Design review of an antibody Fv against FaeA-like protein

The surface covered on FaeA-like protein consisted of two helical stretches and their neighbouring loops, where aspartates and glutamates lay among hydrophobic and basic side chains.

Target sequence: MGEDSKPGPTPRVSDDEIIDLFRDTDDPVLSTAEVAEQVPLKRRATYNRLRSLADEGRLESKQIGGRNTVWWLAESEKLQPQSFVE

Starting Fv: VH: QVQLQESGPGLVKPSETLSLTCTVSGYSISSGYAWGWIRQPPGKGLEWIGSINRSQSTYYNPSLKTRVTISVDTSKNQFSLKLSSVTAADTAVYYCARLIRGLRLRRRRGEKPSDIWGQGTMVTVSS VL: QSALTQPPSASGSPGQSVTISCTGTSSDDELWRYLSWYQQHPGKAPKLMIYEVSKRASGVPDRFSGSKSGNTASLTVSGLQAEDEADYYCSSYLFLSTFVFGGGTKLTVL

A model of the two together, with the target as the first chain:
Amino acid sequence: MGEDSKPGPTPRVSDDEIIDLFRDTDDPVLSTAEVAEQVPLKRRATYNRLRSLADEGRLESKQIGGRNTVWWLAESEKLQPQSFVE
Amino acid sequence: QVQLQESGPGLVKPSETLSLTCTVSGYSISSGYAWGWIRQPPGKGLEWIGSINRSQSTYYNPSLKTRVTISVDTSKNQFSLKLSSVTAADTAVYYCARLIRGLRLRRRRGEKPSDIWGQGTMVTVSS
Amino acid sequence: QSALTQPPSASGSPGQSVTISCTGTSSDDELWRYLSWYQQHPGKAPKLMIYEVSKRASGVPDRFSGSKSGNTASLTVSGLQAEDEADYYCSSYLFLSTFVFGGGTKLTVL
Repeated sequence: MGEDSKPGPTPRVSDDEIIDLFRDTDDPVLSTAEVAEQVPLKRRATYNRLRSLADEGRLESKQIGGRNTVWWLAESEKLQPQSFVE
Repeated sequence: QVQLQESGPGLVKPSETLSLTCTVSGYSISSGYAWGWIRQPPGKGLEWIGSINRSQSTYYNPSLKTRVTISVDTSKNQFSLKLSSVTAADTAVYYCARLIRGLRLRRRRGEKPSDIWGQGTMVTVSS
Repeated sequence: QSALTQPPSASGSPGQSVTISCTGTSSDDELWRYLSWYQQHPGKAPKLMIYEVSKRASGVPDRFSGSKSGNTASLTVSGLQAEDEADYYCSSYLFLSTFVFGGGTKLTVL
């Protein structure tokens, strides 16, 4: 957590962009590995960003066996436009 | 057969707002991941202006961000571009396109990855 | 300026091969994951040729190939034909926030 949480250069992907990944996916949850495939971050940095978003209440998480964590949108972040589109 | 068609005035006066609409046929605009605007000044290269995704989040080219608004009208199956305070430098062919964020996500949905572009419309900024 | 730099022109004779380069400011492979190549004939919209560095879009002949080494991507057009004369653009779709184009390369078939 320390290395990835240090102040430094502008992040290569914003928190809002990560949240939009969850809004745009058809999958009900995403694993850390699945998010890491979609963002310009390595696995550990991806985990740290997702954990930070979960600590802020923007994502929820569940550890599923071993060291695998899955993530999904907190209710406050869920997309209203799907109901809006109709 | 998905088709995109740009429409709007071909001539805009300096300092006014350029306004274009893209009409999508053969595909629901709410099903796409990203709908974008790209422009090309005469004899020059392509420049991405911005996009709107199905979550209605907008992303804009930083060099244009303060002047650009992209919006969607799902009832008409259209999305639109407004570019304010135009100058001669904004003279270009304007394209609308369906852009897919990351081919990985499309593969998970089983959809074949594709970019689809309109034919382009020339907009001239002149007094 | 564009974050992706291309030579302004390239040329080759029919039947030969030409390679067009696209150089970025970062060598981070995660940033290059979505590198694409577009072909544009005069008066026409761009057409996607290569995506994810080296994958051919539907209907693109295998004489078009893509590769990357370090912070430079390459489009190679082998067996040049007259209809390959066009402008070629590399692009990078950096996740949700940025879709950038290189400056373009005019390919002339001699």

All structures and changes in binding described here came from computation, not from experiment. Binder residues carry HC or LC for the heavy or light chain, and residues without a prefix belong to the target. Numbering is sequential along each chain and follows no antibody scheme. Each candidate was compared with the parent sequence, the best design at that point.

1. HC Y33W in CDR-H1 and HC N53D in CDR-H2 were together predicted to be affinity-reducing. They enlarged an aromatic ring and added a negative charge. Neither this candidate nor the starting Fv could be placed reliably on the target, so no contacts explained the decline. Both swaps were dropped.

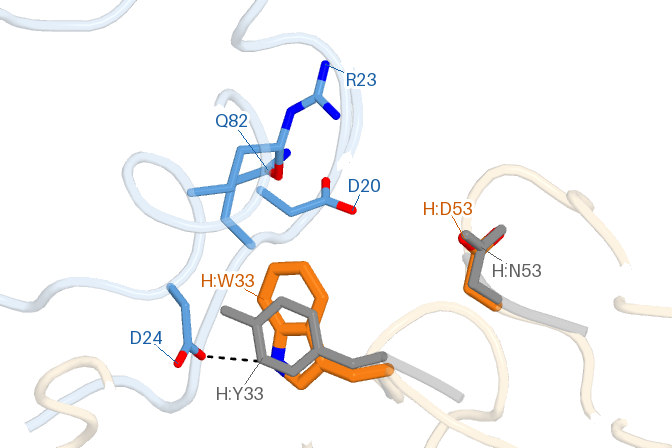
HC Y33W and HC N53D near Asp20, Arg23, Asp24 and Gln82, with the parent overlaid on the new pose, old side chains gray, new ones orange and target residues blue. Each close-up shows one of several predicted models, with close polar atoms joined by dashes; the text counts only contacts that most of the models share.

2. For HC S30V in CDR-H1 and HC L105F in CDR-H3, predicted affinity stayed about flat. The added hydrophobic bulk left the binding position as uncertain as before, and the starting Fv remained the parent sequence.

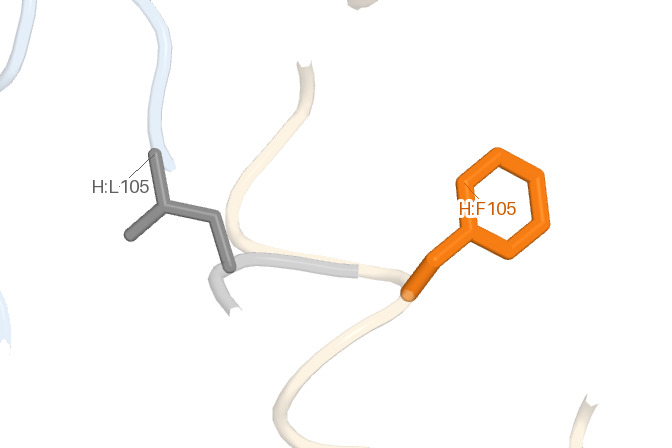
HC L105F, with the parent overlaid on the new pose and no target residue near enough to draw.

3. HC L103M in CDR-H3 and LC Y34F in CDR-L1 were beneficial for modelled binding to the target. A credible pose emerged, with LC Phe34 resting against Gln38 and Val39 and HC Met103 grazing Gln38. Removing the tyrosine hydroxyl may have made the ring easier to bury, although neither swap was tested alone. Both were carried forward.

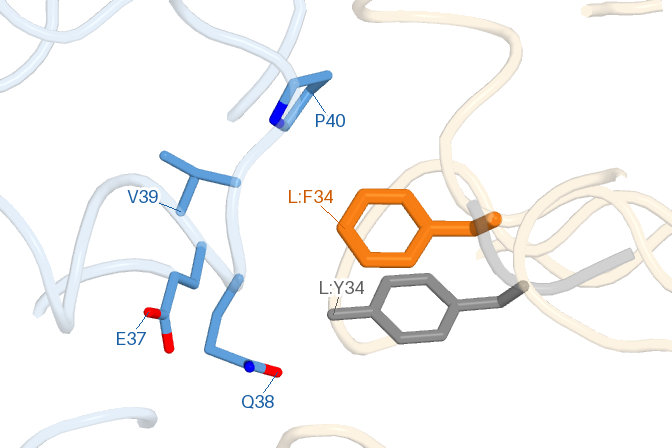
LC Y34F beside Glu37, Gln38, Val39 and Pro40.

4. HC N53L in CDR-H2 and HC G102R in CDR-H3 were computed to be affinity-enhancing. HC Asn53 had touched and hydrogen-bonded to Asp24, whereas leucine lay against both Asp20 and Asp24. HC Arg102 kept the glycine's backbone hydrogen bond to Gln38 and also reached the backbone of Glu37. Elsewhere, HC Met103 settled against Leu21 and bonded through its backbone to Gln38, HC Arg108 paired with Asp26, and LC Arg33 lost its packing against Glu37. The broader contact plausibly explained the gain, and both swaps were kept.

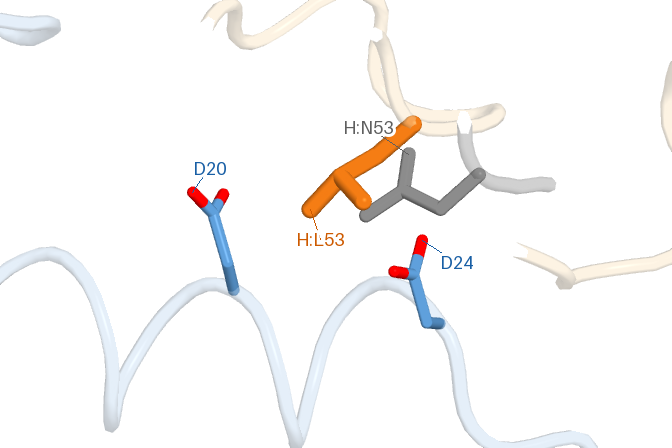
HC N53L beside Asp20 and Asp24.

5. With HC G32S in CDR-H1 and HC R108L in CDR-H3, predicted affinity went down. HC position 32 made no lasting contact in either form. HC Leu108 could not replace the arginine's salt bridge to Asp26 and only brushed Gln38. The binder moved, gaining contacts along Asp24 to Asp26 while HC Met103 left Leu21. Removing a positive charge beside an acidic loop may have prompted that move. Neither swap was retained.

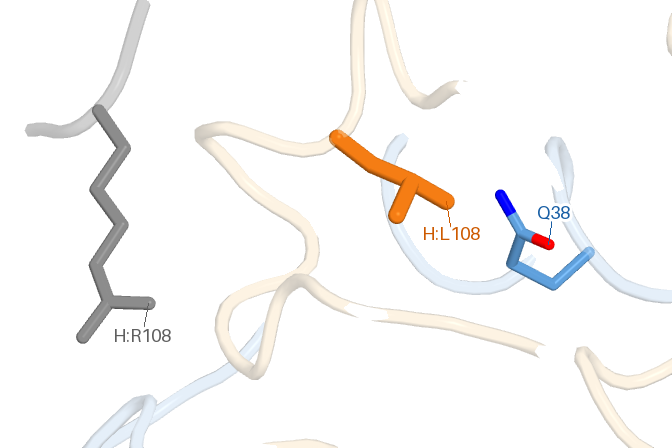
HC R108L near Gln38, with the parent overlaid on the new pose.

6. HC S57D in CDR-H2, LC R33L in CDR-L1 and LC S97Q in CDR-L3 were strongly detrimental to predicted binding. In the parent sequence, HC Ser57 had hydrogen-bonded to Asp20, LC Ser97 to Glu17, and LC Arg33 to the backbone of Ala36, Glu37 and Val39. The candidate had no dependable pose and was discarded. Likely factors included repulsion between the new aspartate and Asp20, and a leucine side chain unable to donate hydrogen bonds.

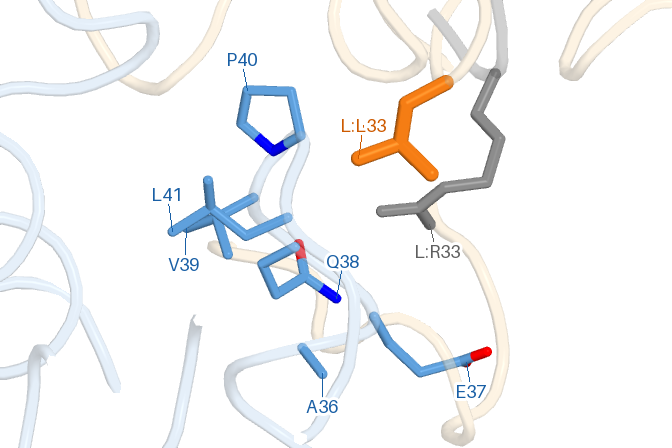
LC R33L overlaid on the parent's pose, beside the target stretch from Ala36 to Leu41.

7. HC L53Y in CDR-H2, LC E30F in CDR-L1 and LC S97R in CDR-L3 were modelled as sharply affinity-reducing. In a shifted pose, HC Tyr53 retained Asp24 but not Asp20, and LC position 30 moved from Pro40, Leu41 and Lys42 to Gln38 and Val39. LC Arg97 exchanged the serine's bonds to Glu17 for a salt bridge with Asp24 and a bond to the Asp20 backbone. New charge pairs apparently could not repay the lost fit, and the parent sequence stood.

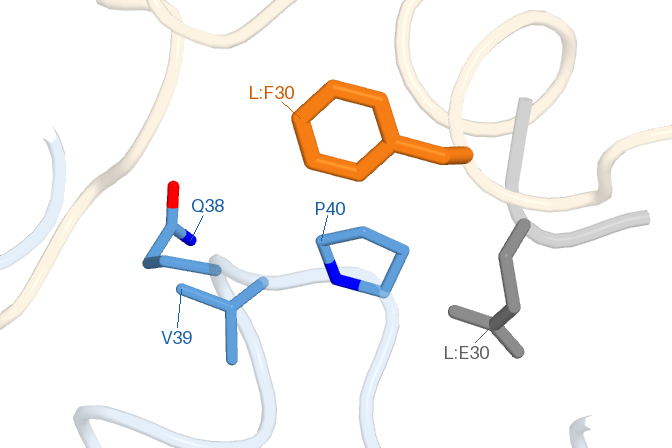
LC E30F near Gln38, Val39 and Pro40, with the parent overlaid on the new pose.

8. HC Q56H and HC Y60R, both in CDR-H2, left computed affinity roughly level. HC position 56 lost a faint contact with Gln82, while HC Arg60 made a salt bridge and a backbone hydrogen bond to Asp4, where tyrosine had had no stable partner. The bonds from HC Arg102 to Glu37 and HC Met103 to Gln38 disappeared, so gains and losses may have cancelled. The swaps were not adopted.

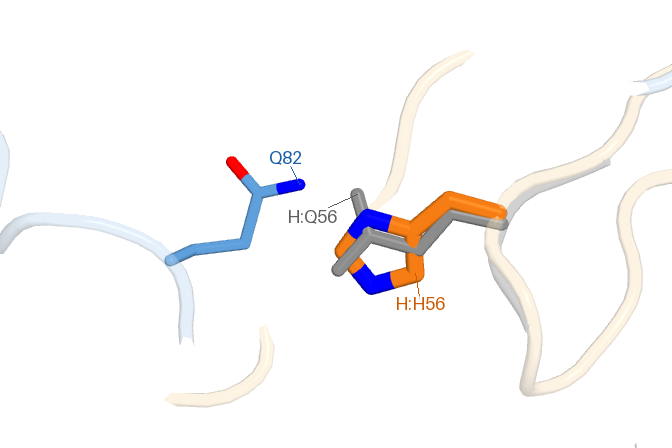
HC Q56H near Gln82.

9. HC S55T and HC S57R in CDR-H2 were highly detrimental to modelled binding. Both serines had hydrogen-bonded to Asp20, and HC Ser55 had also leaned on Arg23. The candidate could not be placed with confidence and was set aside. Even a positive charge did not rescue the pair, suggesting that small size and hydroxyl placement mattered beside this aspartate.

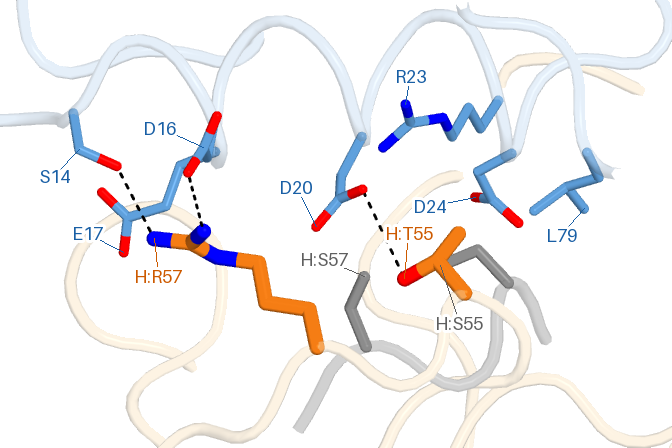
HC S55T and HC S57R with nearby target residues, including Glu17, Asp20, Arg23 and Asp24.

10. HC R104G in CDR-H3 and LC R33K in CDR-L1 were predicted to be affinity-enhancing. LC Lys33 kept the arginine's hydrogen bonds to the backbone of Ala36 and Val39 and reached Leu41 in place of Glu37. Its compact ammonium group may have suited that cluster of carbonyls. HC position 104 stayed marginal, skimming Thr25 and Asp27 instead of Gln38, and HC Arg108 lost its bridge to Asp26. Both swaps entered the parent sequence, with their separate shares unknown.

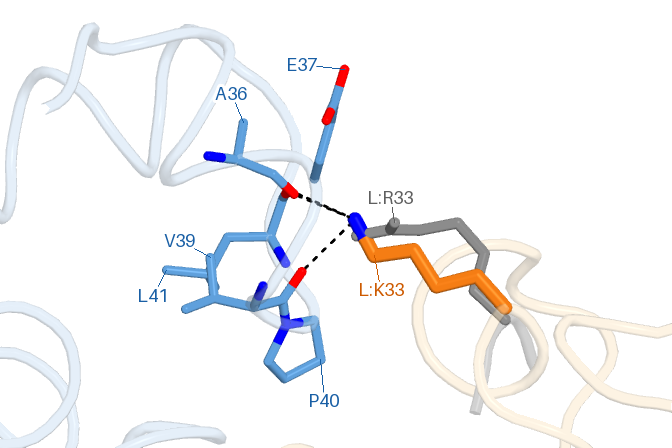
LC R33K among Ala36, Glu37, Val39, Pro40 and Leu41.

11. With LC F34L in CDR-L1 and LC F95P and LC L96T in CDR-L3, predicted affinity fell steeply. LC Phe95 had bridged Val13, Glu17, Leu21, Gln38 and Val39, but proline met only Arg12. LC Leu34 lost the ring's close fit against Gln38 and Val39, and LC Thr96 scarcely reached Glu17, where leucine had packed. Shrinking these side chains probably hollowed out the hydrophobic centre of the interface. The pose moved, and the candidate was dropped.

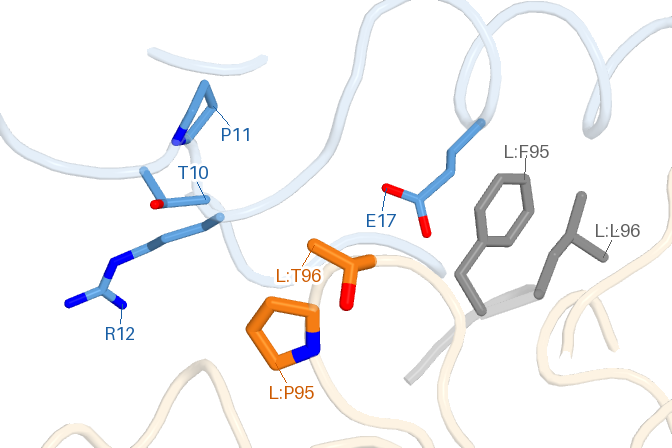
LC F95P and LC L96T near Thr10, Pro11, Arg12 and Glu17, with the parent overlaid on the new pose.

12. HC S57G in CDR-H2, HC R108K in CDR-H3 and LC S97Y in CDR-L3 were severely detrimental to computed binding. HC Ser57 had bonded to Asp20, LC Ser97 to Glu17, and HC Arg108 had by then formed salt bridges with Asp27 and Glu34. No reliable pose remained. Lysine preserved the charge, making the lost serines the likelier cause, though this was not isolated. The parent sequence was unchanged.

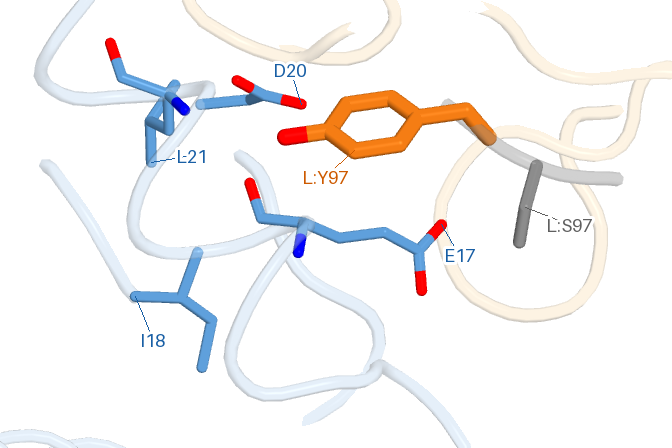
LC S97Y overlaid on the parent's pose, near Glu17, Ile18, Asp20 and Leu21.

13. HC R102F in CDR-H3 and LC K33Y in CDR-L1 were computed to be affinity-reducing. HC Phe102 lost the backbone bond to Gln38, and LC Tyr33 lay against Val39 and Pro40 without the lysine's hydrogen bonds. As the binder shifted, LC Glu30 left Leu41 and Lys42 for Arg12. Ring packing seemed a poor substitute for a charged donor facing backbone carbonyls. Neither swap was kept.

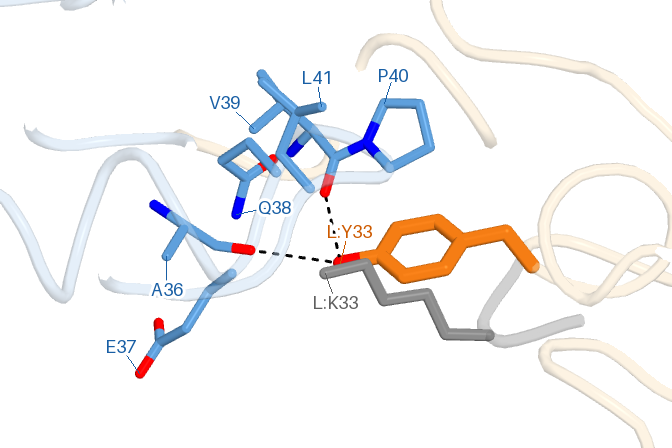
LC K33Y beside the target stretch from Ala36 to Leu41.

14. With HC S31G in CDR-H1, HC R106S in CDR-H3 and LC L96Y in CDR-L3, predicted affinity went up. Neither HC position had a persistent target contact before or after. LC Leu96 had packed only against Glu17, whereas tyrosine spread across Glu17, Asp20 and Leu21 and bonded to Glu17 through its backbone. HC Ser55 also regained a hydrogen bond to Asp20. The contacts pointed to the broader ring, though indirect help from the HC swaps remained possible. All three were carried forward.

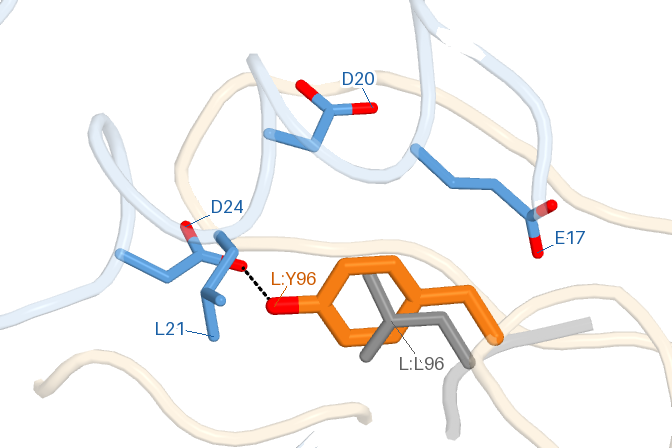
LC L96Y beside Glu17, Asp20, Leu21 and Asp24.

15. LC L31D in CDR-L1 and LC F95R in CDR-L3 were strongly detrimental to expected binding. LC Asp31 stayed against Arg12 and added a salt bridge, but LC Arg95 abandoned the phenylalanine's site for glancing contacts with Thr10, Pro11 and Arg12. The pose changed, and LC Tyr96 lost Asp20 and Leu21. A charge was probably too costly to bury among Val13, Leu21 and Val39. The candidate was rejected.

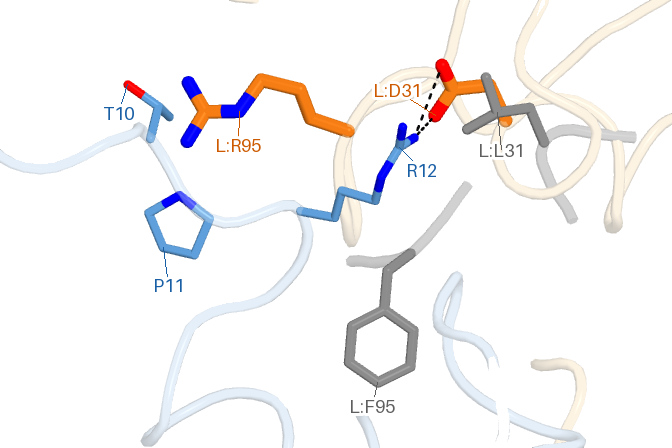
LC F95R and LC L31D near Thr10, Pro11 and Arg12, with the parent overlaid on the new pose.

16. HC L105A in CDR-H3 and LC S97A in CDR-L3 were modelled as greatly affinity-reducing. HC Ala105 lost the backbone hydrogen bond to Asp27, and LC Ala97 lost the serine's bonds to Glu17. Neighbouring LC Tyr96 also released Glu17, suggesting that the serine hydroxyl had helped seat the loop, although the HC swap could have contributed. Both were dropped.

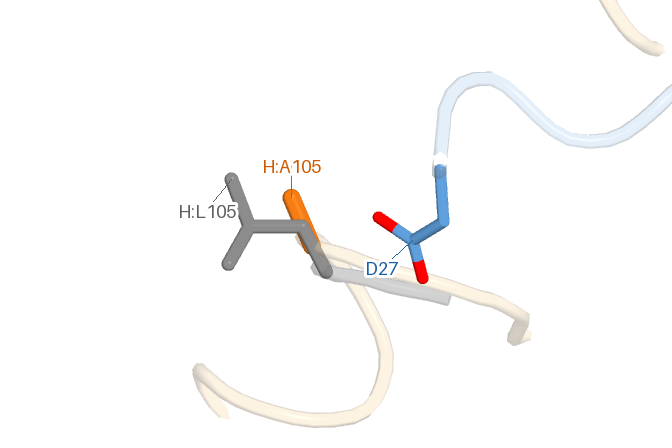
HC L105A beside Asp27.

17. LC E30P in CDR-L1 and LC Y96H in CDR-L3 sent computed affinity far down. LC Pro30 kept Pro40 and met Arg12 but lost Leu41 and Lys42, while LC Asp28 and LC Leu31 came away from Arg12. LC His96 only grazed Glu17 and Asp24, lacking the tyrosine's packing and backbone bond. Proline may have distorted CDR-L1 while the smaller, more polar ring covered less of the helix. Neither swap was kept.

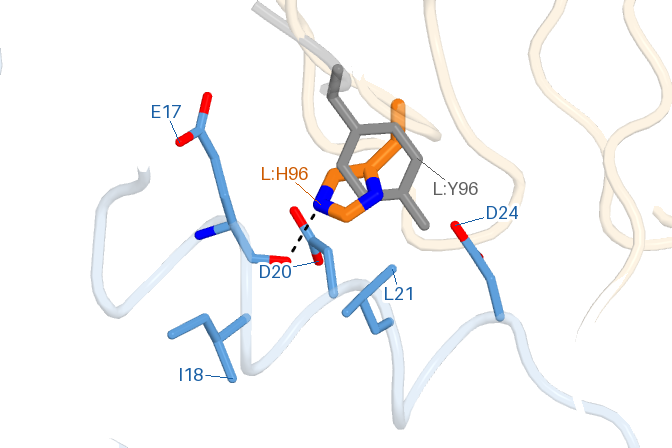
LC Y96H near Glu17, Ile18, Asp20, Leu21 and Asp24.

Candidate 14 was the best design overall, carrying HC S31G, N53L, G102R, L103M, R104G and R106S with LC R33K, Y34F and L96Y. Its predicted binding was far better than that of the starting Fv, and its interface was modelled with moderate confidence.

Final Fv: VH: QVQLQESGPGLVKPSETLSLTCTVSGYSISGGYAWGWIRQPPGKGLEWIGSILRSQSTYYNPSLKTRVTISVDTSKNQFSLKLSSVTAADTAVYYCARLIRRMGLSRRRGEKPSDIWGQGTMVTVSS VL: QSALTQPPSASGSPGQSVTISCTGTSSDDELWKFLSWYQQHPGKAPKLMIYEVSKRASGVPDRFSGSKSGNTASLTVSGLQAEDEADYYCSSYLFYSTFVFGGGTKLTVL

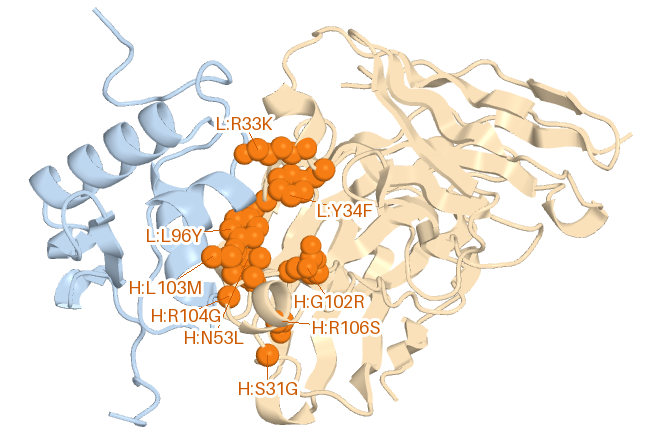
The whole final complex, with the target pale blue, the binder pale orange and side chains that differ from the start as orange spheres.

The predictions favored a hydrophobic centre surrounded by well-placed hydrogen-bond donors, although swaps always came in groups and each position's preference remained an inference. At the centre, they favored aromatic rings: LC Phe95 among Val13, Leu21 and Val39, LC Tyr96 along Glu17, Asp20 and Leu21, and LC Phe34 against Gln38. Flexible HC Met103 covered Leu21, Thr25, Leu30 and Gln38 beside them.

Around that centre, they favored small hydroxyl side chains facing the acidic helix, with HC Ser55 and HC Ser57 at Asp20 and LC Ser97 at Glu17. Positive side chains suited other sites: LC Lys33 at the backbone of Ala36, Val39 and Leu41, HC Arg54 at Asp26, and HC Arg108 at Asp27 and Glu34. They disfavored candidates that replaced those serines, removed the ring at LC 95, put a smaller polar residue at LC 96, neutralized LC 33, or replaced LC Glu30 with phenylalanine or proline. A new salt bridge did not compensate when the existing packing and hydrogen bonds were lost.